Q: The target is a DUF4325 domain-containing protein from Sulfobacillus, and the binder is a nanobody.

Target: MEPLIIDCAAFCHSPILGQRAQAQPLRTLLETHIAQNHPVICDFRGVEVLTSAFMDECFGQLWDHVPHDTLRTLIRVRHLNANNHAIWQFVLAHRNTASHPRHNDA

Starting design: ELQLVESGGGLVQAGGSLTVSCAASGFTVSSYPLGWSRQAPGKERELVAYINPGGITDYEDTVKGRFTISRDNAKNTLYLQMNSLKPEDTAMYYCARQKDWTDYFDYWGQGTQVTVSG

How does the nanobody sit?

A: Every structure and binding outcome here is predicted by modelling rather than measured. With each chain numbered sequentially, not by an antibody scheme, the binder's CDR3 sets Trp101 in a hydrophobic patch that includes target Phe59, Trp63 and Trp88. In CDR2, Tyr50 lies against target Arg76, and Asp58 forms salt bridges with target Arg76 and Arg78. CDR1 meets target Arg72.

Q: What happens with D100R and D103Y together in CDR3?

A: Binder Asp100 touches target Trp63 and pairs with Arg72, while binder Asp103 hydrogen-bonds through its backbone to target His85. Replacing both is predicted to diminish binding greatly, and no reliable bound arrangement emerges. A positive charge near target Arg72 may be repelled, but neither replacement can be blamed alone. The starting design remains the parent sequence.

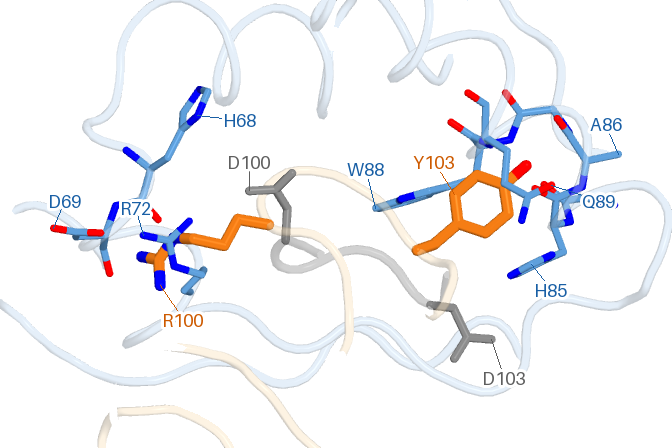
D100R and D103Y are overlaid on the parent's pose near target Arg72 and His85, with old side chains gray, new ones orange and target residues blue. Here and below, any dashes link polar atoms that lie close in one sampled model; a bond that most other predictions lack is treated as absent in the text.

Q: What about I56L in CDR2?

A: Binder Ile56 rests on target Pro39. The replacement is predicted to boost binding and joins the parent sequence. Leucine meets target Pro3 and Ile41, and its different branching may suit that nonpolar surface, even though binder Asp61 loses a salt bridge to target Arg45.

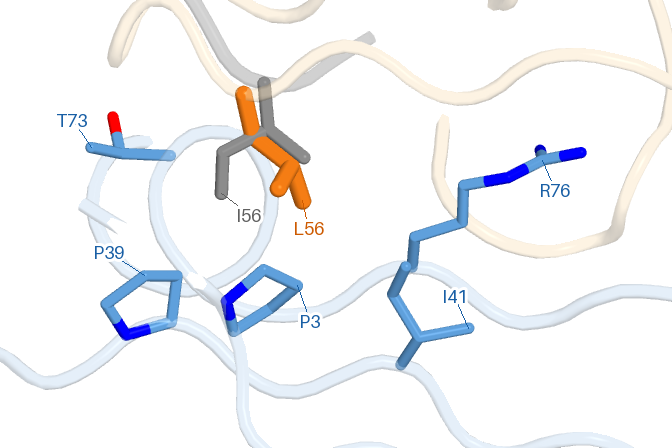
I56L is shown beside target Pro3, Pro39 and Ile41.

Q: And T102S in CDR3?

A: Binder Thr102 contacts target Trp88 and Gln89. Predicted binding is about the same, so the parent sequence stands. Serine still touches target Trp88, suggesting that threonine's methyl group adds little.

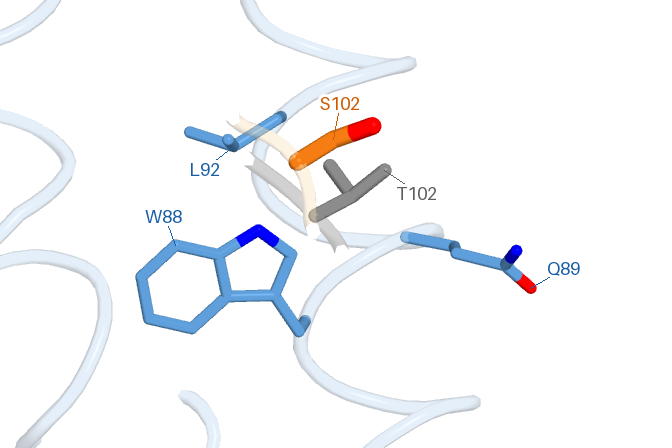
T102S appears with target Trp88, Gln89 and Leu92.

Q: How does G54N in CDR2 fare?

A: Binder Gly54 only grazes target Thr73. This design is expected to be a weaker binder, so glycine stays. Asparagine settles against Thr73, but binder Asn52 loses its packing there and its hydrogen bond to the backbone of target Arg72. The added side chain may disturb the loop's shape.

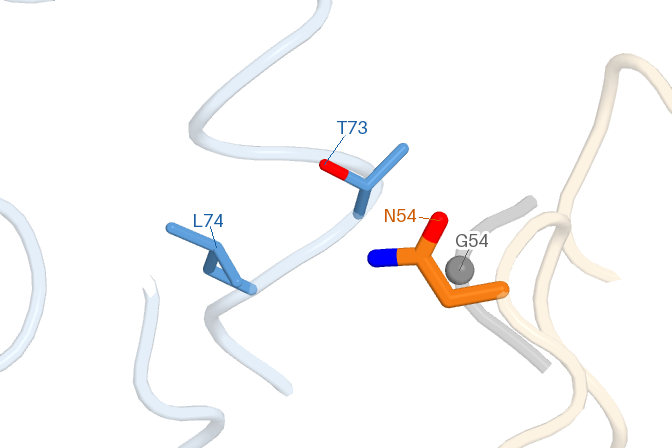
G54N is drawn next to target Thr73 and Leu74.

Q: What do Y50W and D58K do together in CDR2?

A: Binder Tyr50 leans on target Arg76, while binder Asp58 touches target Ile41 and pairs with Arg76 and Arg78. The result is a large predicted loss, and neither replacement is kept. No convincing complex forms in the model. Lysine facing arginines plausibly turns attraction into repulsion, although the bulkier tryptophan could also contribute.

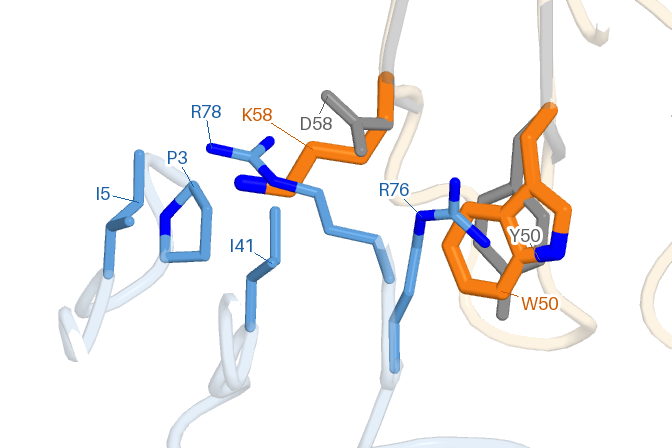
Y50W and D58K are superimposed on the parent's pose near target Ile41, Arg76 and Arg78.

Q: What about Y50P alone?

A: This removes the aromatic ring lying on target Arg76. It is predicted to diminish binding, and tyrosine stays. Proline still touches Arg76, but binder Asn52 no longer packs against target Thr73. Proline probably offers the arginine less surface, and it may strain the backbone.

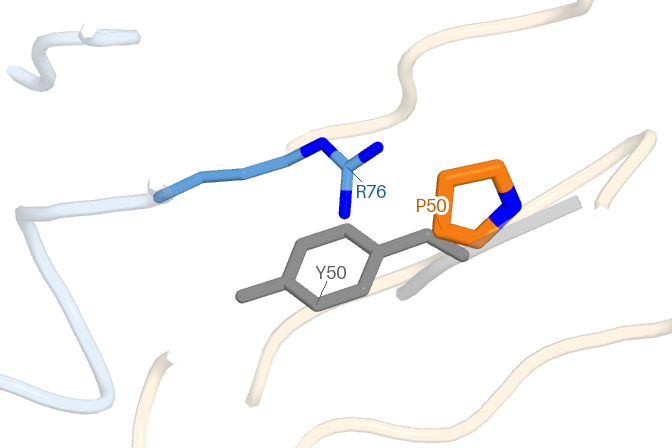
Y50P is shown with target Arg76.

Q: How about W101Y in CDR3?

A: Binder Trp101 sits among target Phe59, Trp63, Leu71 and Trp88. Predicted binding is essentially unchanged, and the parent sequence keeps tryptophan. Tyrosine retains those neighbours, adds target Ile75 and hydrogen-bonds to the backbone of Phe59, so another aromatic ring seems to serve about equally well.

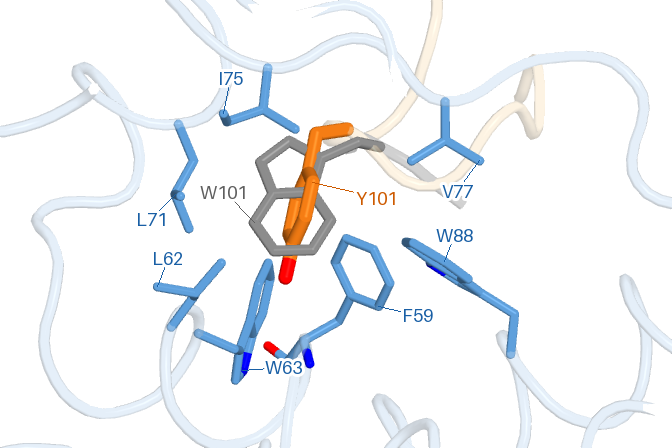
W101Y appears among target Phe59, Trp63, Leu71, Ile75 and Trp88.

Q: And Y50Q in CDR2?

A: The tyrosine resting on target Arg76 becomes a flexible amide. This design is expected to be a much weaker binder and is set aside. It cannot be placed on the target with confidence, so the cause is uncertain, but the arginine may favor a flat ring to lie against.

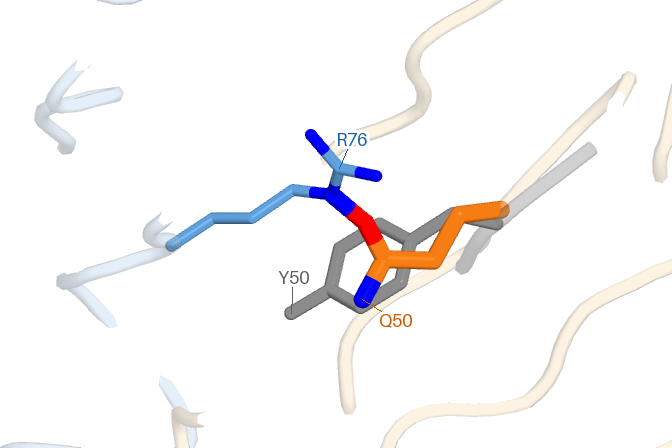
Y50Q is drawn beside target Arg76.

Q: What does N52A do in the same loop?

A: Binder Asn52 hydrogen-bonds to the backbone of target Arg72 and Thr73. The replacement brings a predicted gain and enters the parent sequence. Alanine hardly reaches either residue, so the contacts do not explain the result. Perhaps those hydrogen bonds fail to repay the cost of stripping water from asparagine.

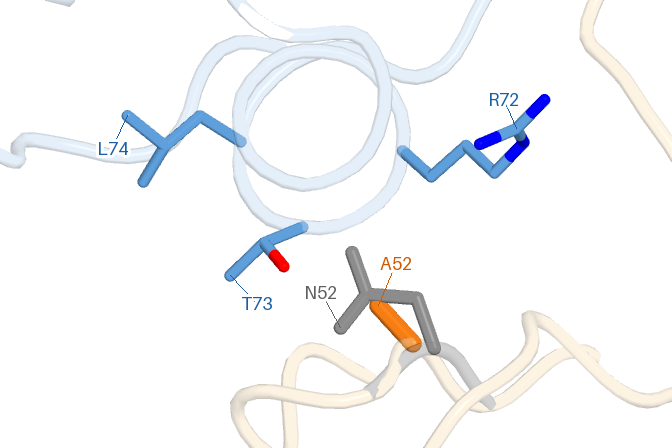
N52A is shown near target Arg72, Thr73 and Leu74.

Q: And next door, P53H?

A: Binder Pro53 lies against target Thr73. Histidine is predicted to diminish binding sharply, so proline stays. The new side chain touches target Arg72 and hydrogen-bonds to Thr73, while binder Pro33 loses contact with Arg72. Proline's compact, rigid ring may hold the loop in a shape worth more than that new bond.

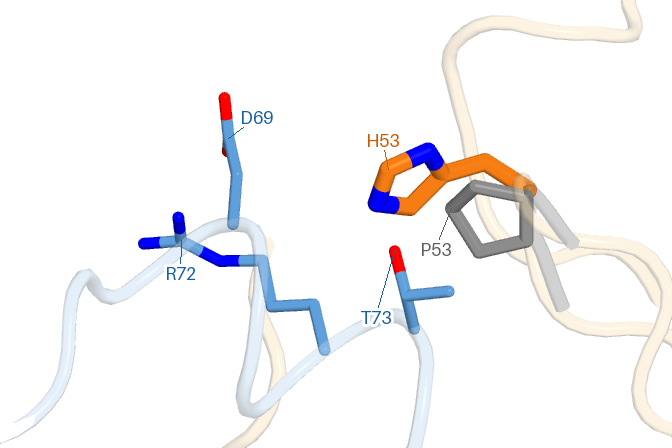
P53H appears with target Asp69, Arg72 and Thr73.

Q: What about P53G in CDR2 with Y104L in CDR3?

A: Binder Pro53 touches target Thr73, and binder Tyr104 touches target His85. The pair gives a predicted loss and is not carried forward. Glycine makes no lasting contact, while leucine meets target His85 and Gln89. A looser CDR2 could be responsible, though this design cannot separate the two replacements.

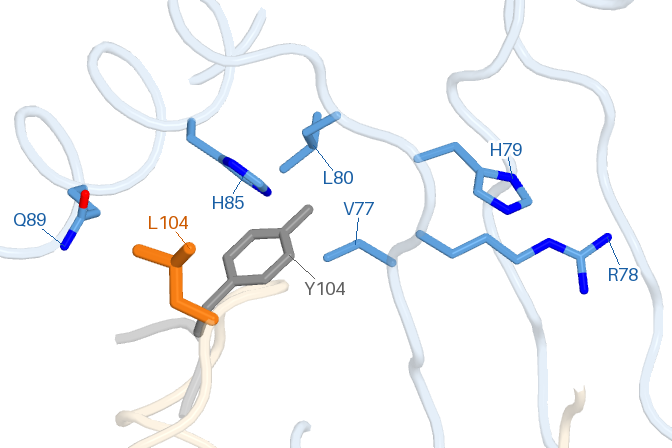
Y104L is shown near target Leu80, His85 and Gln89.

Q: How do L56W in CDR2 and T102F in CDR3 fare together?

A: In the current parent sequence, binder Leu56 contacts target Pro3, Pro39 and Ile41, and binder Thr102 contacts target Trp63 and Leu92. This design is expected to be a stronger binder and becomes the parent sequence. Tryptophan keeps leucine's partners, adds target Leu74 and Arg76, and hydrogen-bonds to the backbone of Thr73. Phenylalanine nestles among target Met55, Phe59, Val77, Leu80 and Trp88. Both rings probably bury more nonpolar surface, but neither can take the credit alone.

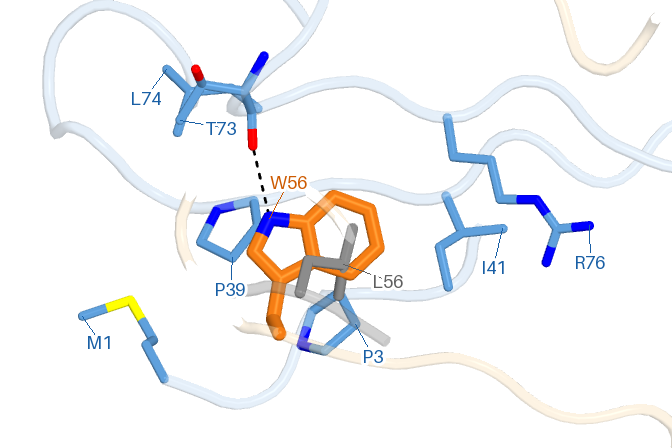
L56W is drawn with target Pro3, Pro39, Ile41, Thr73, Leu74 and Arg76.

Q: What happens with Y104S in CDR3?

A: Binder Tyr104 now rests on target Ala82 and His85. Predicted binding holds roughly level, and the parent sequence stands. Serine merely brushes His85, which suggests that the ring's contacts contribute little.

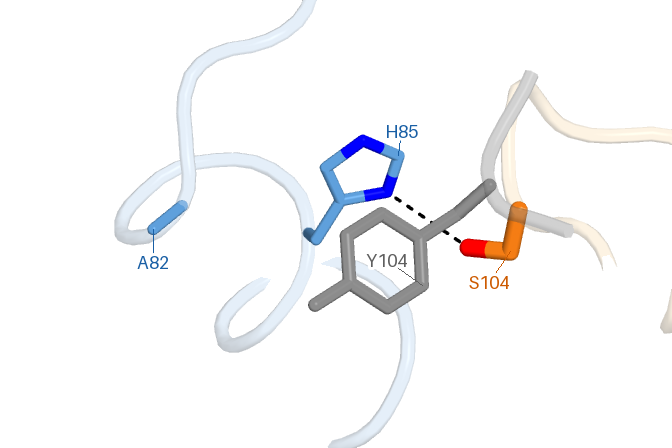
Y104S appears beside target Ala82 and His85.

Q: And Y50N in CDR2?

A: Binder Tyr50 still lies against target Arg76. The replacement brings a large predicted loss and is dropped. Asparagine touches and hydrogen-bonds to Arg76, but binder Trp101 loses target Leu62, and binder Phe102 loses target Phe59. A small amide apparently cannot stand in for the broad ring, which may help seat the whole nanobody.

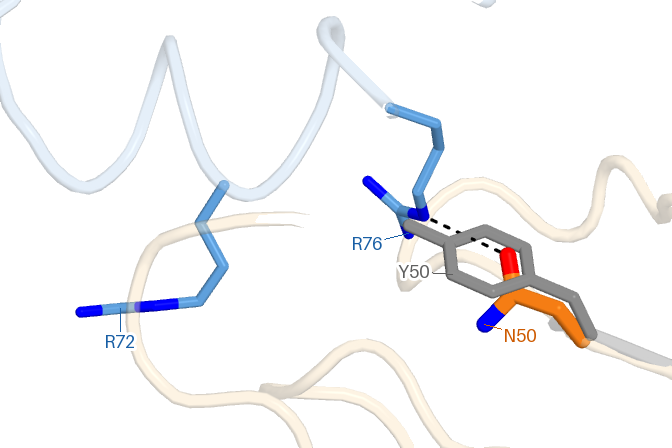
Y50N is shown with target Arg72 and Arg76.

Q: What does W101S do in CDR3?

A: Binder Trp101 contacts target Phe59, Leu62, Trp63, Leu71, Ile75 and Trp88, with hydrogen bonds to the backbone of Leu71 and Ile75. The design is expected to bind about as well as the parent sequence, which is retained. Serine only skims target Trp63 and Leu92, while binder Phe102 trades target Met55 and Leu80 for Leu71 and Ile75. The neighbouring ring may compensate by moving into the vacated space.

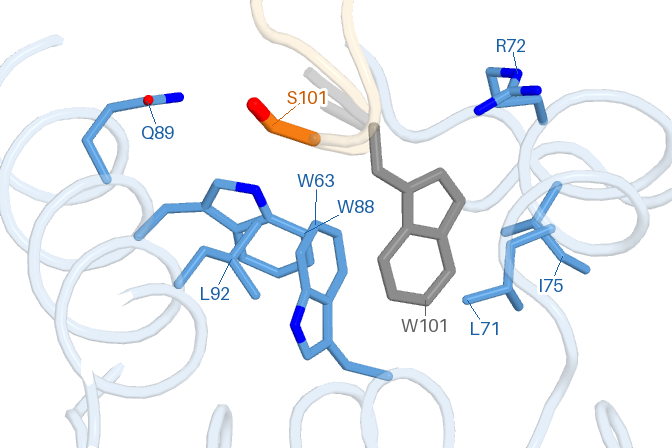
W101S is drawn among target Trp63, Leu71, Ile75, Trp88 and Leu92.

Q: How about Y104H in that loop?

A: Binder Tyr104 lies on target Ala82 and His85. There is no appreciable predicted change, so tyrosine stays. Histidine keeps the contact with His85, again suggesting a tolerant position.

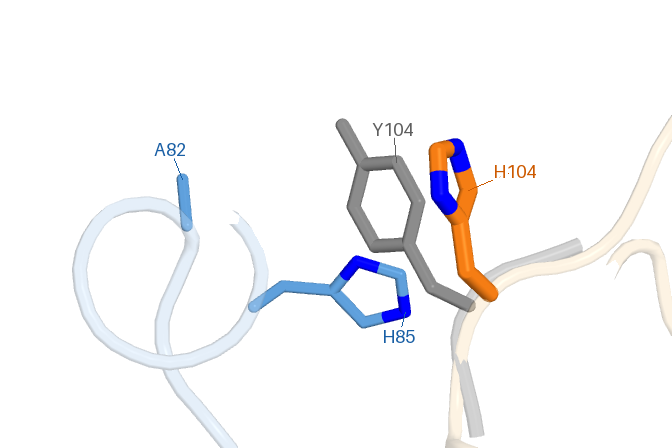
Y104H appears next to target Ala82 and His85.

Q: Which design is best overall?

A: It is the one carrying N52A, Trp56 (through I56L and then L56W) and T102F. It is expected to be a much stronger binder than the starting design, and its interface is modelled with confidence.

Final design: ELQLVESGGGLVQAGGSLTVSCAASGFTVSSYPLGWSRQAPGKERELVAYIAPGGWTDYEDTVKGRFTISRDNAKNTLYLQMNSLKPEDTAMYYCARQKDWFDYFDYWGQGTQVTVSG

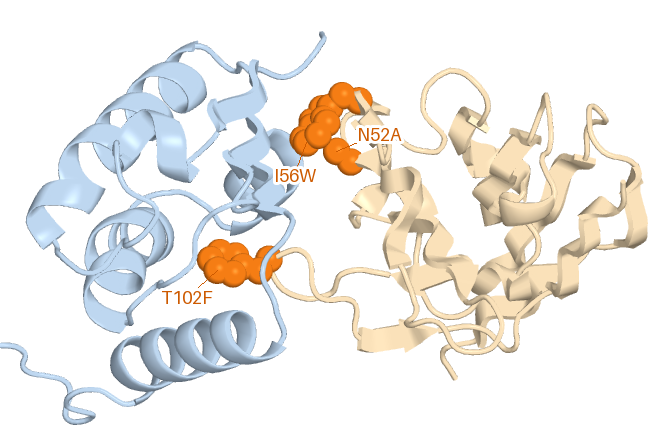
The whole final complex shows the target in pale blue and the binder in pale orange, with side chains that differ from the start as orange spheres.

Q: What does this target want from a binder?

A: The predictions favor a CDR2 fitted around target Arg76: tyrosine at binder position 50 to lie against it, and probably an acid at 58 to pair with it and target Arg78. They also favor large aromatic side chains at binder positions 56 and 102, judged as a pair, with one covering target Pro3, Pro39 and Ile41 and the other entering the hydrophobic patch around target Phe59 and Trp88.

Near target Arg72 and Thr73, the preference is for compact binder residues, namely Ala52, Pro53 and Gly54. Binder position 104 is permissive, and Trp101, despite its extensive contacts, can give way to tyrosine or, with Phe102 present, to serine.

The predictions argue against amides or proline at binder position 50, histidine at 53 and asparagine at 54. They also suggest avoiding positive charges at binder positions 58 and 100 near the target's arginines, although that evidence comes only from paired replacements.